Q: The target is an archaeal cupin domain-containing protein: MKIFRYQEATEFEPIAGVRRRMLACGEKAQIVEYFLPKGTIFPLHMHPHEQTGFVERGVLRVSIGGQEYILGAGDGYYIPPNVEHSTTALEDCINVDVFSPPRDEYKDR

The starting antibody Fv, numbered sequentially along each chain, is: VH: QVQLVQSGAEVKKPGASVKVSCKASGYTFTDKEMNWVRQAPGQGLEWMGNIFPGEGYTNYNEKFKNRVTMTRDTSTSTVYMELSSLRSEDTAVYYCARSIFDVLDYWGQGTLVTVSS VL: DIVMTQSPDSLAVSLGERATINCKSSQSYLDDEGTKSLVTWYQQKPGQPPKLLIYWTSKLASGVPDRFSGSGSGTDFTLTISSLQAEDVAVYYCQNNITLPITFGGGTKVEIK

Computed backbone of the complex, before any changes:
């Protein structure tokens, strides 16, 4: 059992202005917070980890499997393993993602 | 057979406005974004902004945000771009271009807008 | 805004020879676990709109001959025409896929030597 303090989370900056924090990590699930300045694009990619998440604040363009969606605060999404996806912040966004299994590369960064 | 057909060339005086149309066919109009890109004579490409036709949500390049308005009419599958307070440096060919993931896969034929005193 | 810098501004290549066009972005992604900077390439012939050539750095658009290829990573990207043909005389533009606003390189004019 482990408590994760927000102020102790390692903040990673994958591109100027974008912030990523691992908020919690267990054996089978991992919670990650993103702050995305308006205009941020996470390029098209895929990974074996299934991903669920939601938009806490802002407007997010999400592409999943070649279909585009516009999501606002409170809207959720599910990205199956190995499905191509991309996201764009159309306003400043905060979104929270849950990965299963955990992404090991996020544990140190 | 995706087609984007734009309205014809325009000649305007400084200070006027211009409204260019782009009629889409061959796909579901509300499924893709529509972008406007301009090209001054002998110059490169400049993105002006886009619109999501389903919801009408717009993103404008900061350079144009106070002078450009993009709208759509879903009943005619048509996107409009209006540029106000025209100056001579706004002389350009204006293109509409469809996108997914900001990849501009189909382009209209272009509309020459000439701004002269 | 992301600045896309193309080189050279113009290029003269003999028919059948290799043409290489470079594009450099002012930023890249620092995290490489399945995420990378993407570049799109367009071809524009005189009097015509631009035409999609390559997307996601290396994928050929439908109907584009396989003499065209794209590569690159980080901030450095390349468009290659392995054997220049007469119909390849055009201006080529790269486009940023890292952030909005969409920005383009200044263009590279390819001519027959």
């Amino acid at each position: 059992m482990k408590i994760f303090r927000y102020q102790e989370a390692t903040e990673f900056e994958p591109i100027a202005g974008v912030r990523r924090r691992m908020l919690a990590c267990g054996e089978k699930a991992q919670i990650v917070e993103y702050f995305l300045p308006k205009g941020t694009i996470f390029p098209l990619h895929m990974h074996p980890h299934e991903q669920t998440g939601f938009v806490e604040r802002g407007v997010l363009r999400v592409s999943i499997g070649g279909q585009e969606y516009i999501l606002g605060a409170g809207d959720g999404y599910y990205i199956p393993p190995n499905v191509e996806h991309s996201t764009t912040a159309l306003e400043d966004c905060i979104n929270v993602d849950v990965f299963s299994p955990p992404r090991d590369e996020y544990k140190d960064r | 057979q995706v087609q984007l057909v734009q309205s014809g060339a325009e000649v305007k005086k400084p200070g006027a406005s211009v409204k260019v149309s782009c009629k889409a066919s061959g796909y579901t109009f509300t499924d893709k974004e529509m972008n406007w890109v301009r090209q001054a004579p002998g110059q490169g490409l400049e993105w002006m902004g886009n619109i999501f036709p389903g919801e009408g949500y717009t993103n404008y390049n900061e350079k144009f945000k106070n002078r450009v308005t993009m709208t759509r009419d879903t009943s005619t599958s048509t996107v409009y771009m209006e540029l106000s307070s025209l100056r001579s440096e706004d002389t350009a060919v204006y293109y509409c271009a469809r996108s997914i993931f900001d990849v501009l896969d189909y382009w209209g034929q272009g509309t020459l807008v000439t701004v002269s005193s | 805004d992301i600045v896309m810098t193309q080189s050279p501004d113009s290029l003269a290549v003999s028919l059948g020879e290799r043409a290489t066009i470079n594009c450099k972005s002012s930023q890249s992604y620092l995290d490489d676990e399945g995420t990378k900077s993407l570049v799109t390439w367009y071809q524009q012939k005189p009097g015509q709109p631009p035409k999609l050539l390559i997307y996601w750095t290396s994928k050929l658009a439908s109907g584009v001959p396989d003499r065209f290829s794209g590569s690159g990573s980080g901030t450095d990207f390349t468009l290659t025409i392995s054997s220049l043909q007469a119909e390849d005389v055009a201006v080529y533009y790269c486009q940023n896929n890292i952030t909005l606003p969409i920005t383009f390189g200044g263009g590279t004019k390819v001519e027959i030597k």

A: All structures and binding outcomes here are computed, not measured.

Q: VL Y29, in CDR-L1, rests against target P14, I15, F42 and P43 and hydrogen-bonds to the I41 backbone. What is the expected effect of Y29D on binding?

A: It is expected to diminish binding greatly. No reliable pose emerges, so the new contacts are unknown. A small, charged aspartate probably cannot replace a ring on this nonpolar patch.

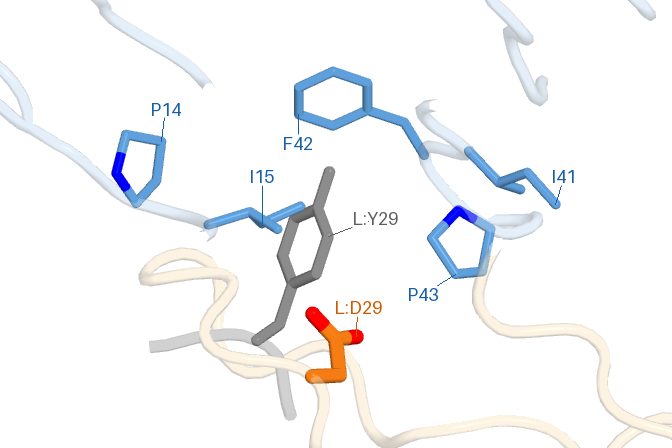
VL Y29D, with the old side chain gray, the new one orange, and target P14, I15, I41, F42 and P43 blue. These views use one predicted model apiece and draw its polar contacts as dashes; the description keeps to bonds found in a majority of the models.

Q: VH Y57, in CDR-H2, touches target V59 and L90 and hydrogen-bonds to E91. What happens with Y57F?

A: Binding probably deteriorates. Phenylalanine keeps both nonpolar contacts and adds target I70, but loses the bond to E91. The hydroxyl seems useful at this polar edge of the patch.

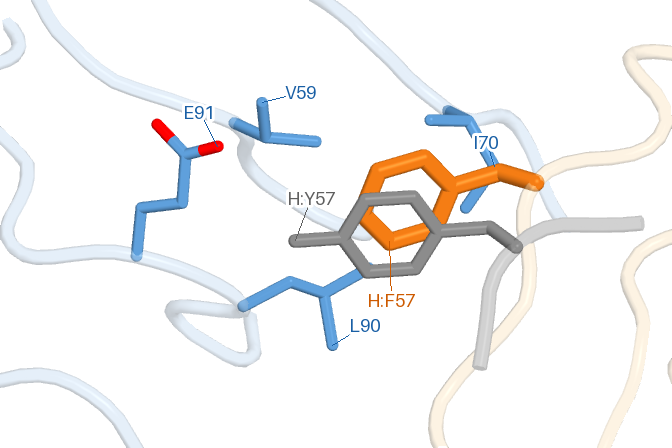
VH Y57F beside target V59, I70, L90 and E91.

Q: Back at VL Y29, on target P14, I15, F42, P43 and the I41 backbone, does Y29Q strengthen, weaken or preserve binding?

A: It weakens binding, by this estimate, and the binder cannot be placed with confidence. Glutamine is neutral and can hydrogen-bond, which suggests that the missing ring matters in itself.

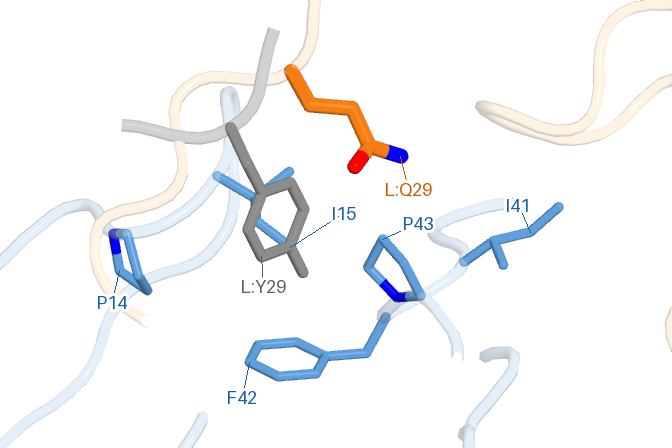
VL Y29Q beside target P14, I15, I41, F42 and P43.

Q: VL Q27, in CDR-L1, only grazes target I15 and A16. Any binding penalty from Q27P?

A: Yes, a large predicted penalty, with no dependable pose. Such light contacts hardly explain it. Proline restricts the backbone and may distort the loop that carries VL Y29.

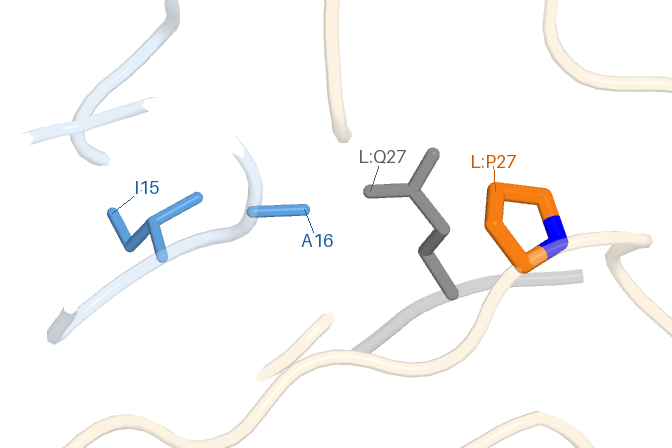
VL Q27P near target I15 and A16.

Q: VH F101, in CDR-H3, lies against target L44 and S63, and its backbone hydrogen-bonds to E68. Does the F101Y candidate bind less well than the running best?

A: No, it is predicted to bind better and becomes the running best. Tyrosine keeps those contacts, touches target G66 and hydrogen-bonds to that residue's backbone. The hydroxyl likely adds a polar anchor without disturbing the ring's fit.

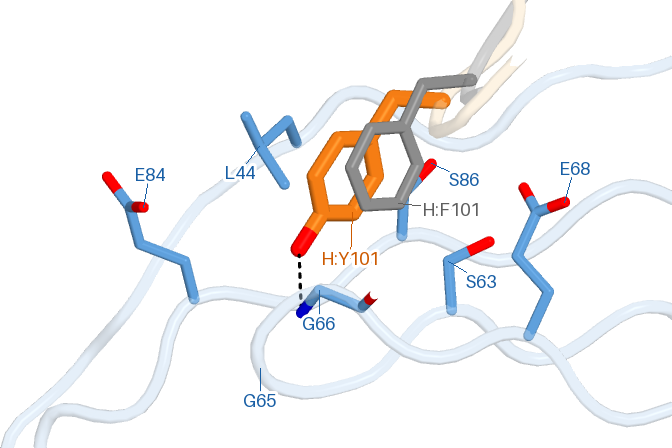
VH F101Y among target L44, S63, G65, G66 and E68.

Q: VH D102, also in CDR-H3, forms a salt bridge with target R61. Which bin does D102R fall into: stronger binder, weaker binder or no change?

A: A much weaker binder, as modelled, with no trustworthy pose. Reversing the charge presumably turns attraction to target R61 into repulsion, and the longer side chain may also crowd the site.

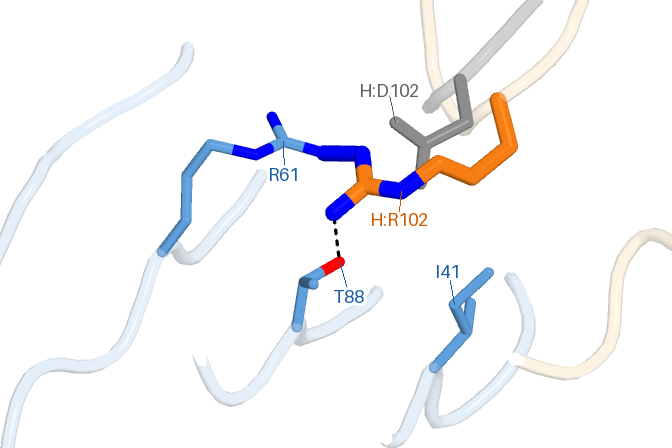
VH D102R near target I41, R61 and T88.

Q: VL S37, in CDR-L1, sits against target L44. What effect is expected from S37I?

A: It is expected to diminish binding. Although more hydrophobic, isoleucine makes no lasting contact with the target. Its branched side chain may fit poorly where the small serine sits.

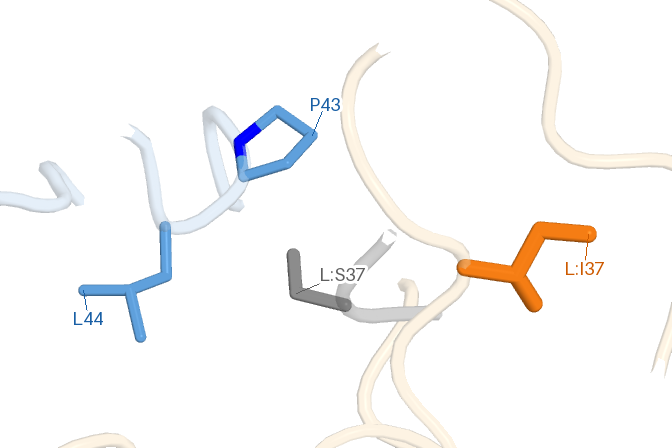
VL S37I near target P43 and L44.

Q: In the running best, VL Y29 leans on target I15 and P43. What happens when the binder carries Y29L?

A: Binding probably deteriorates sharply, and the pose is too uncertain to read. Hydrophobicity alone appears insufficient here: like aspartate and glutamine, leucine lacks a broad, flat aromatic face.

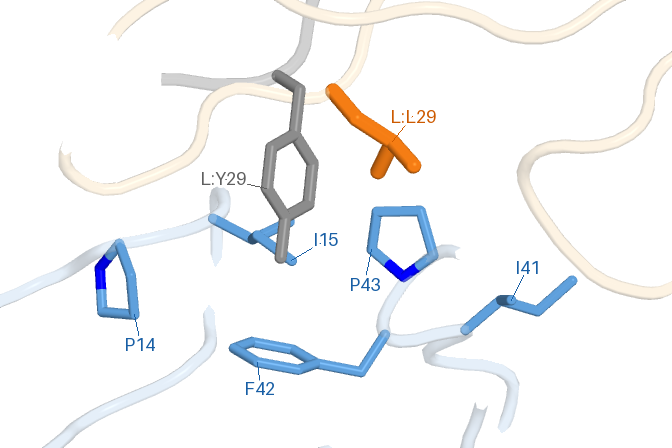
VL Y29L beside target P14, I15, I41, F42 and P43.

Q: For that same VL tyrosine on target I15 and P43, what is your best estimate for Y29W: does it strengthen, weaken or preserve binding?

A: It strengthens binding greatly, by this estimate, and joins VH F101Y in the running best. Tryptophan spans target P14, I15, V18, F42 and P43. A large aromatic surface likely covers this nonpolar patch best, which fits all four replacements.

Elsewhere, VH D102 gains contact with target I41 and a hydrogen bond to T88, and VL L38 reaches target P43. VH Y101 loses its packing against target G66, and VL E33 loses a salt bridge to target R103.

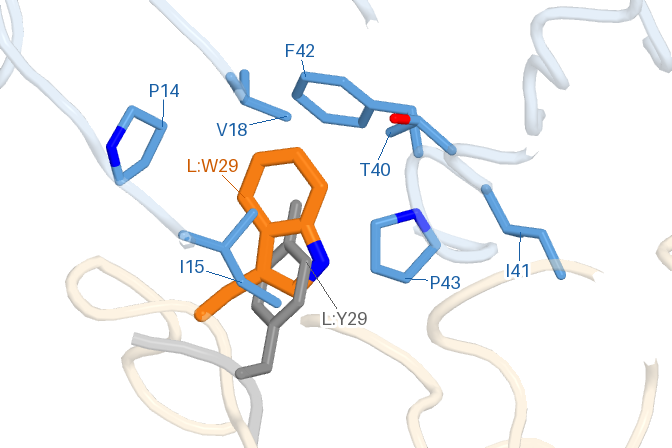
VL Y29W among target P14, I15, V18, F42 and P43.

Q: VH Y57 now touches just target V59 and L90. Any penalty from Y57F in this background?

A: Yes, a penalty is predicted again. Phenylalanine touches the same two residues, so the contacts do not explain it. The hydroxyl is favored in both backgrounds, but a bond to target E91 cannot be the whole reason.

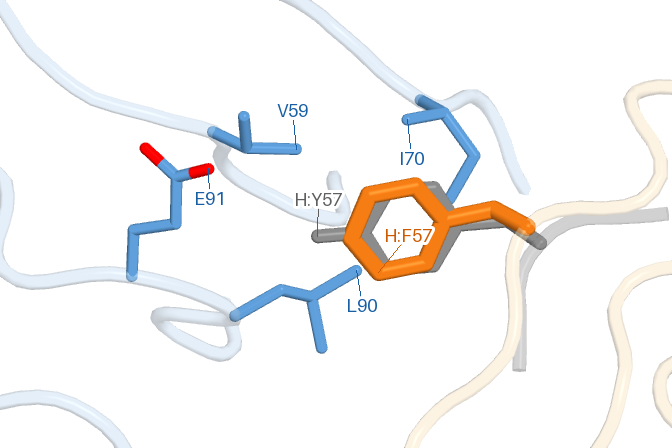
VH Y57F with target V59, I70, L90 and E91.

Q: VH S99, in CDR-H3, just brushes target E68. Does the S99Y candidate bind less well than the running best?

A: Yes, less well in the prediction. Tyrosine presses against target R61 and hydrogen-bonds to it, and VL D32 gains a salt bridge to target R109. However, VH I100 loses target Q67 and E68, and VH D102 loses target I41. The added bulk may dislodge its loop neighbors, costing more than it brings.

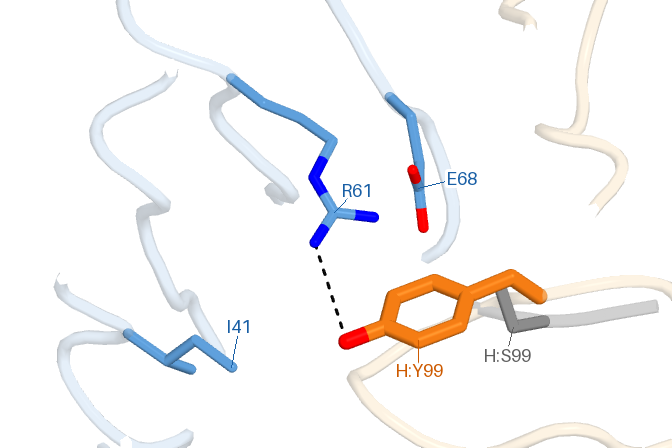
VH S99Y near target I41, R61 and E68.

Q: VL I98, in CDR-L3, shares a backbone-to-backbone hydrogen bond with target I41. Does I98F sort as stronger, weaker or unchanged?

A: Weaker, as computed. The backbone bond survives, but VH D102 loses its bond to target T88, VL S37 loses target L44, and VL W56 loses target H45. The ring adds no contact of its own and may unsettle the surrounding fit, despite gains such as VL T35 meeting target F42.

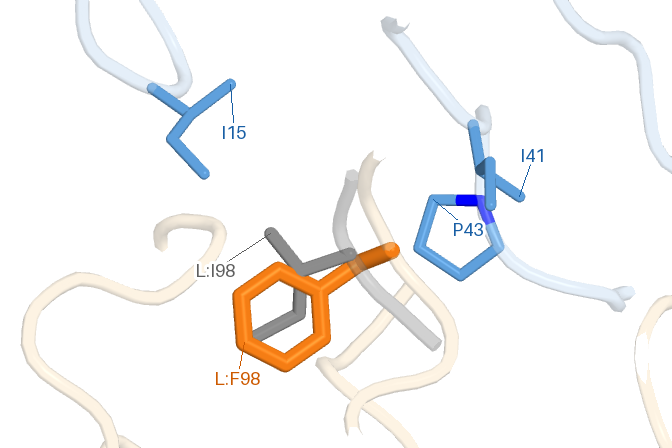
VL I98F near target I15, I41 and P43.

Q: VH D102 now pairs with target R61, touches I41 and hydrogen-bonds to T88. What is the expected effect of D102Y?

A: It is expected to diminish binding greatly. Tyrosine still touches target I41 and bonds to the G39 backbone, but the R61 and T88 links vanish and the binder shifts position. Together with VH D102R, this suggests that the site needs a compact, negatively charged side chain.

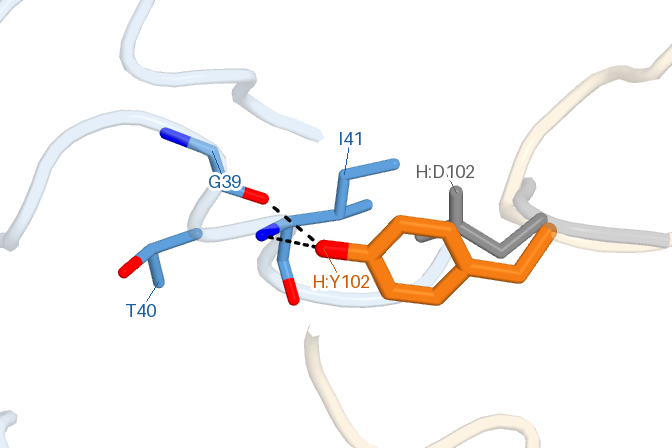
VH D102Y near target G39, T40 and I41, with the old binder overlaid on the new pose.

Q: VL S28, in CDR-L1, makes glancing contact with target P14 and I15. What happens to binding with S28D?

A: It probably deteriorates. Aspartate only skims target I15. VL D31 loses its salt bridge to target R20, VL E33 approaches the like-charged target E105, and VH D102 loses its bond to target T88. Another negative charge may rearrange this already acidic loop.

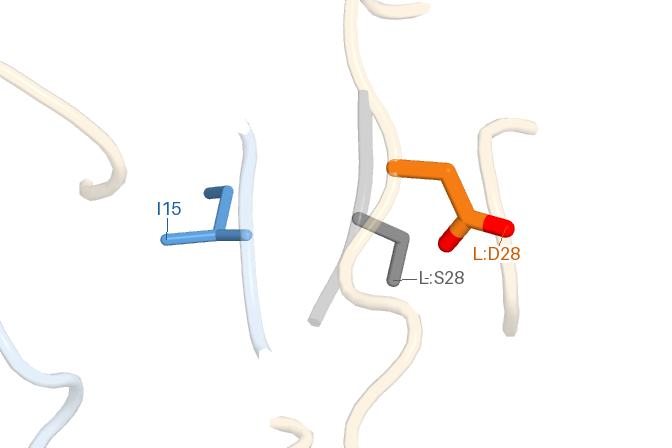
VL S28D near target I15.

Q: VL N97, in CDR-L3, scarcely reaches target I41 and P43. Would you estimate that N97Y strengthens, weakens or preserves binding?

A: It weakens binding, by this estimate. Tyrosine reaches target L44, but VL S37 loses that same contact, and VH D102 loses target I41 and T88. The ring seems to compete with existing contacts for room.

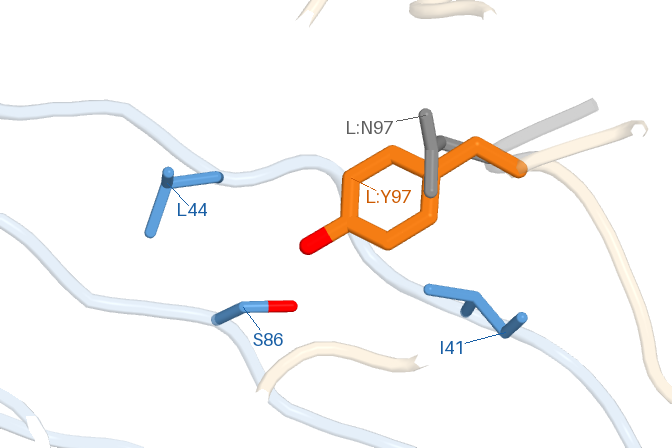
VL N97Y near target I41, L44 and S86.

Q: VH I100, in CDR-H3, lies along target G66, Q67 and E68. Any binding penalty from I100D?

A: Yes, a large one is predicted. Aspartate gives up that packing and puts a negative charge near target E68, while VL W56 loses target H45 and M46. Repulsion and lost packing probably both contribute.

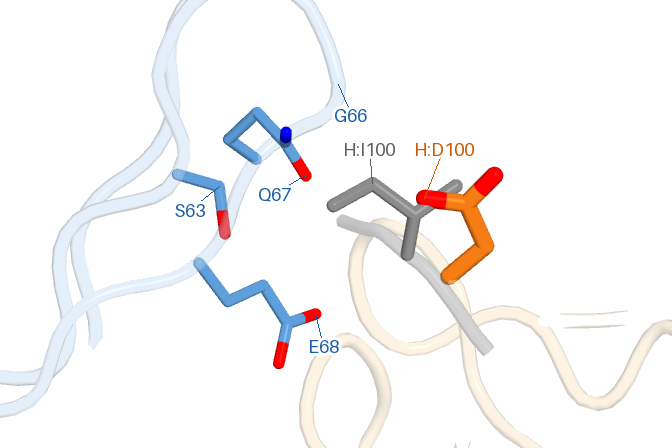
VH I100D beside target S63, G66, Q67 and E68.

Q: VL D31, in CDR-L1, forms a salt bridge with target R20. Does the D31E candidate bind less well than the running best?

A: No, it is predicted to bind about as well, and the change is not carried forward. Glutamate holds no stable target contact, but VL D32 gains a salt bridge to target R109. This and other shifted contacts may roughly cancel the losses.

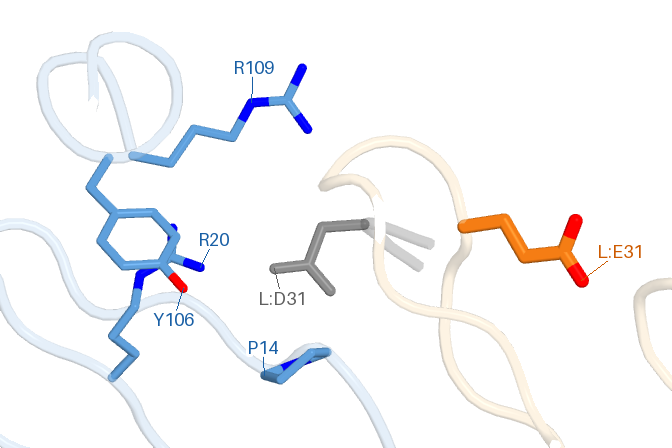
VL D31E near target P14, R20, Y106 and R109.

Q: Which design is best overall?

A: The one with VH F101Y + VL Y29W, which is predicted to bind far better than the start, with moderate confidence in its modelled interface. Its sequence is: VH: QVQLVQSGAEVKKPGASVKVSCKASGYTFTDKEMNWVRQAPGQGLEWMGNIFPGEGYTNYNEKFKNRVTMTRDTSTSTVYMELSSLRSEDTAVYYCARSIYDVLDYWGQGTLVTVSS VL: DIVMTQSPDSLAVSLGERATINCKSSQSWLDDEGTKSLVTWYQQKPGQPPKLLIYWTSKLASGVPDRFSGSGSGTDFTLTISSLQAEDVAVYYCQNNITLPITFGGGTKVEIK

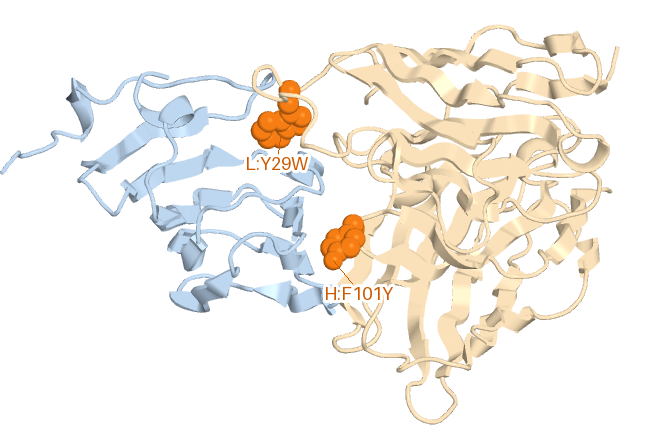
The whole final complex, with the target pale blue, the binder pale orange, and the VH F101Y + VL Y29W side chains as orange spheres.

Q: What does this target want from a binder?

A: The predictions favor two aromatic anchors. VL 29 needs a large ring, with tryptophan the best of those tried, over target P14, I15, V18, F42 and P43. VH 101 favors tyrosine, which rests on target L44 and S63 and hydrogen-bonds to the backbone of G65 and G66.

Around them, the predictions favor aspartate at VH 102 facing target R61, nonpolar isoleucine at VH 100 along target G66 to E68, and tyrosine over phenylalanine at VH 57. VL 31 tolerates either acidic residue.

They disfavor losing the ring at VL 29 or the negative charge at VH 102, adding an acid at VH 100 or VL 28, and placing proline at VL 27. They also disfavor the bulkier side chains tried at VH 99 and VL 37, 97 and 98, where extra size tends to cost existing contacts.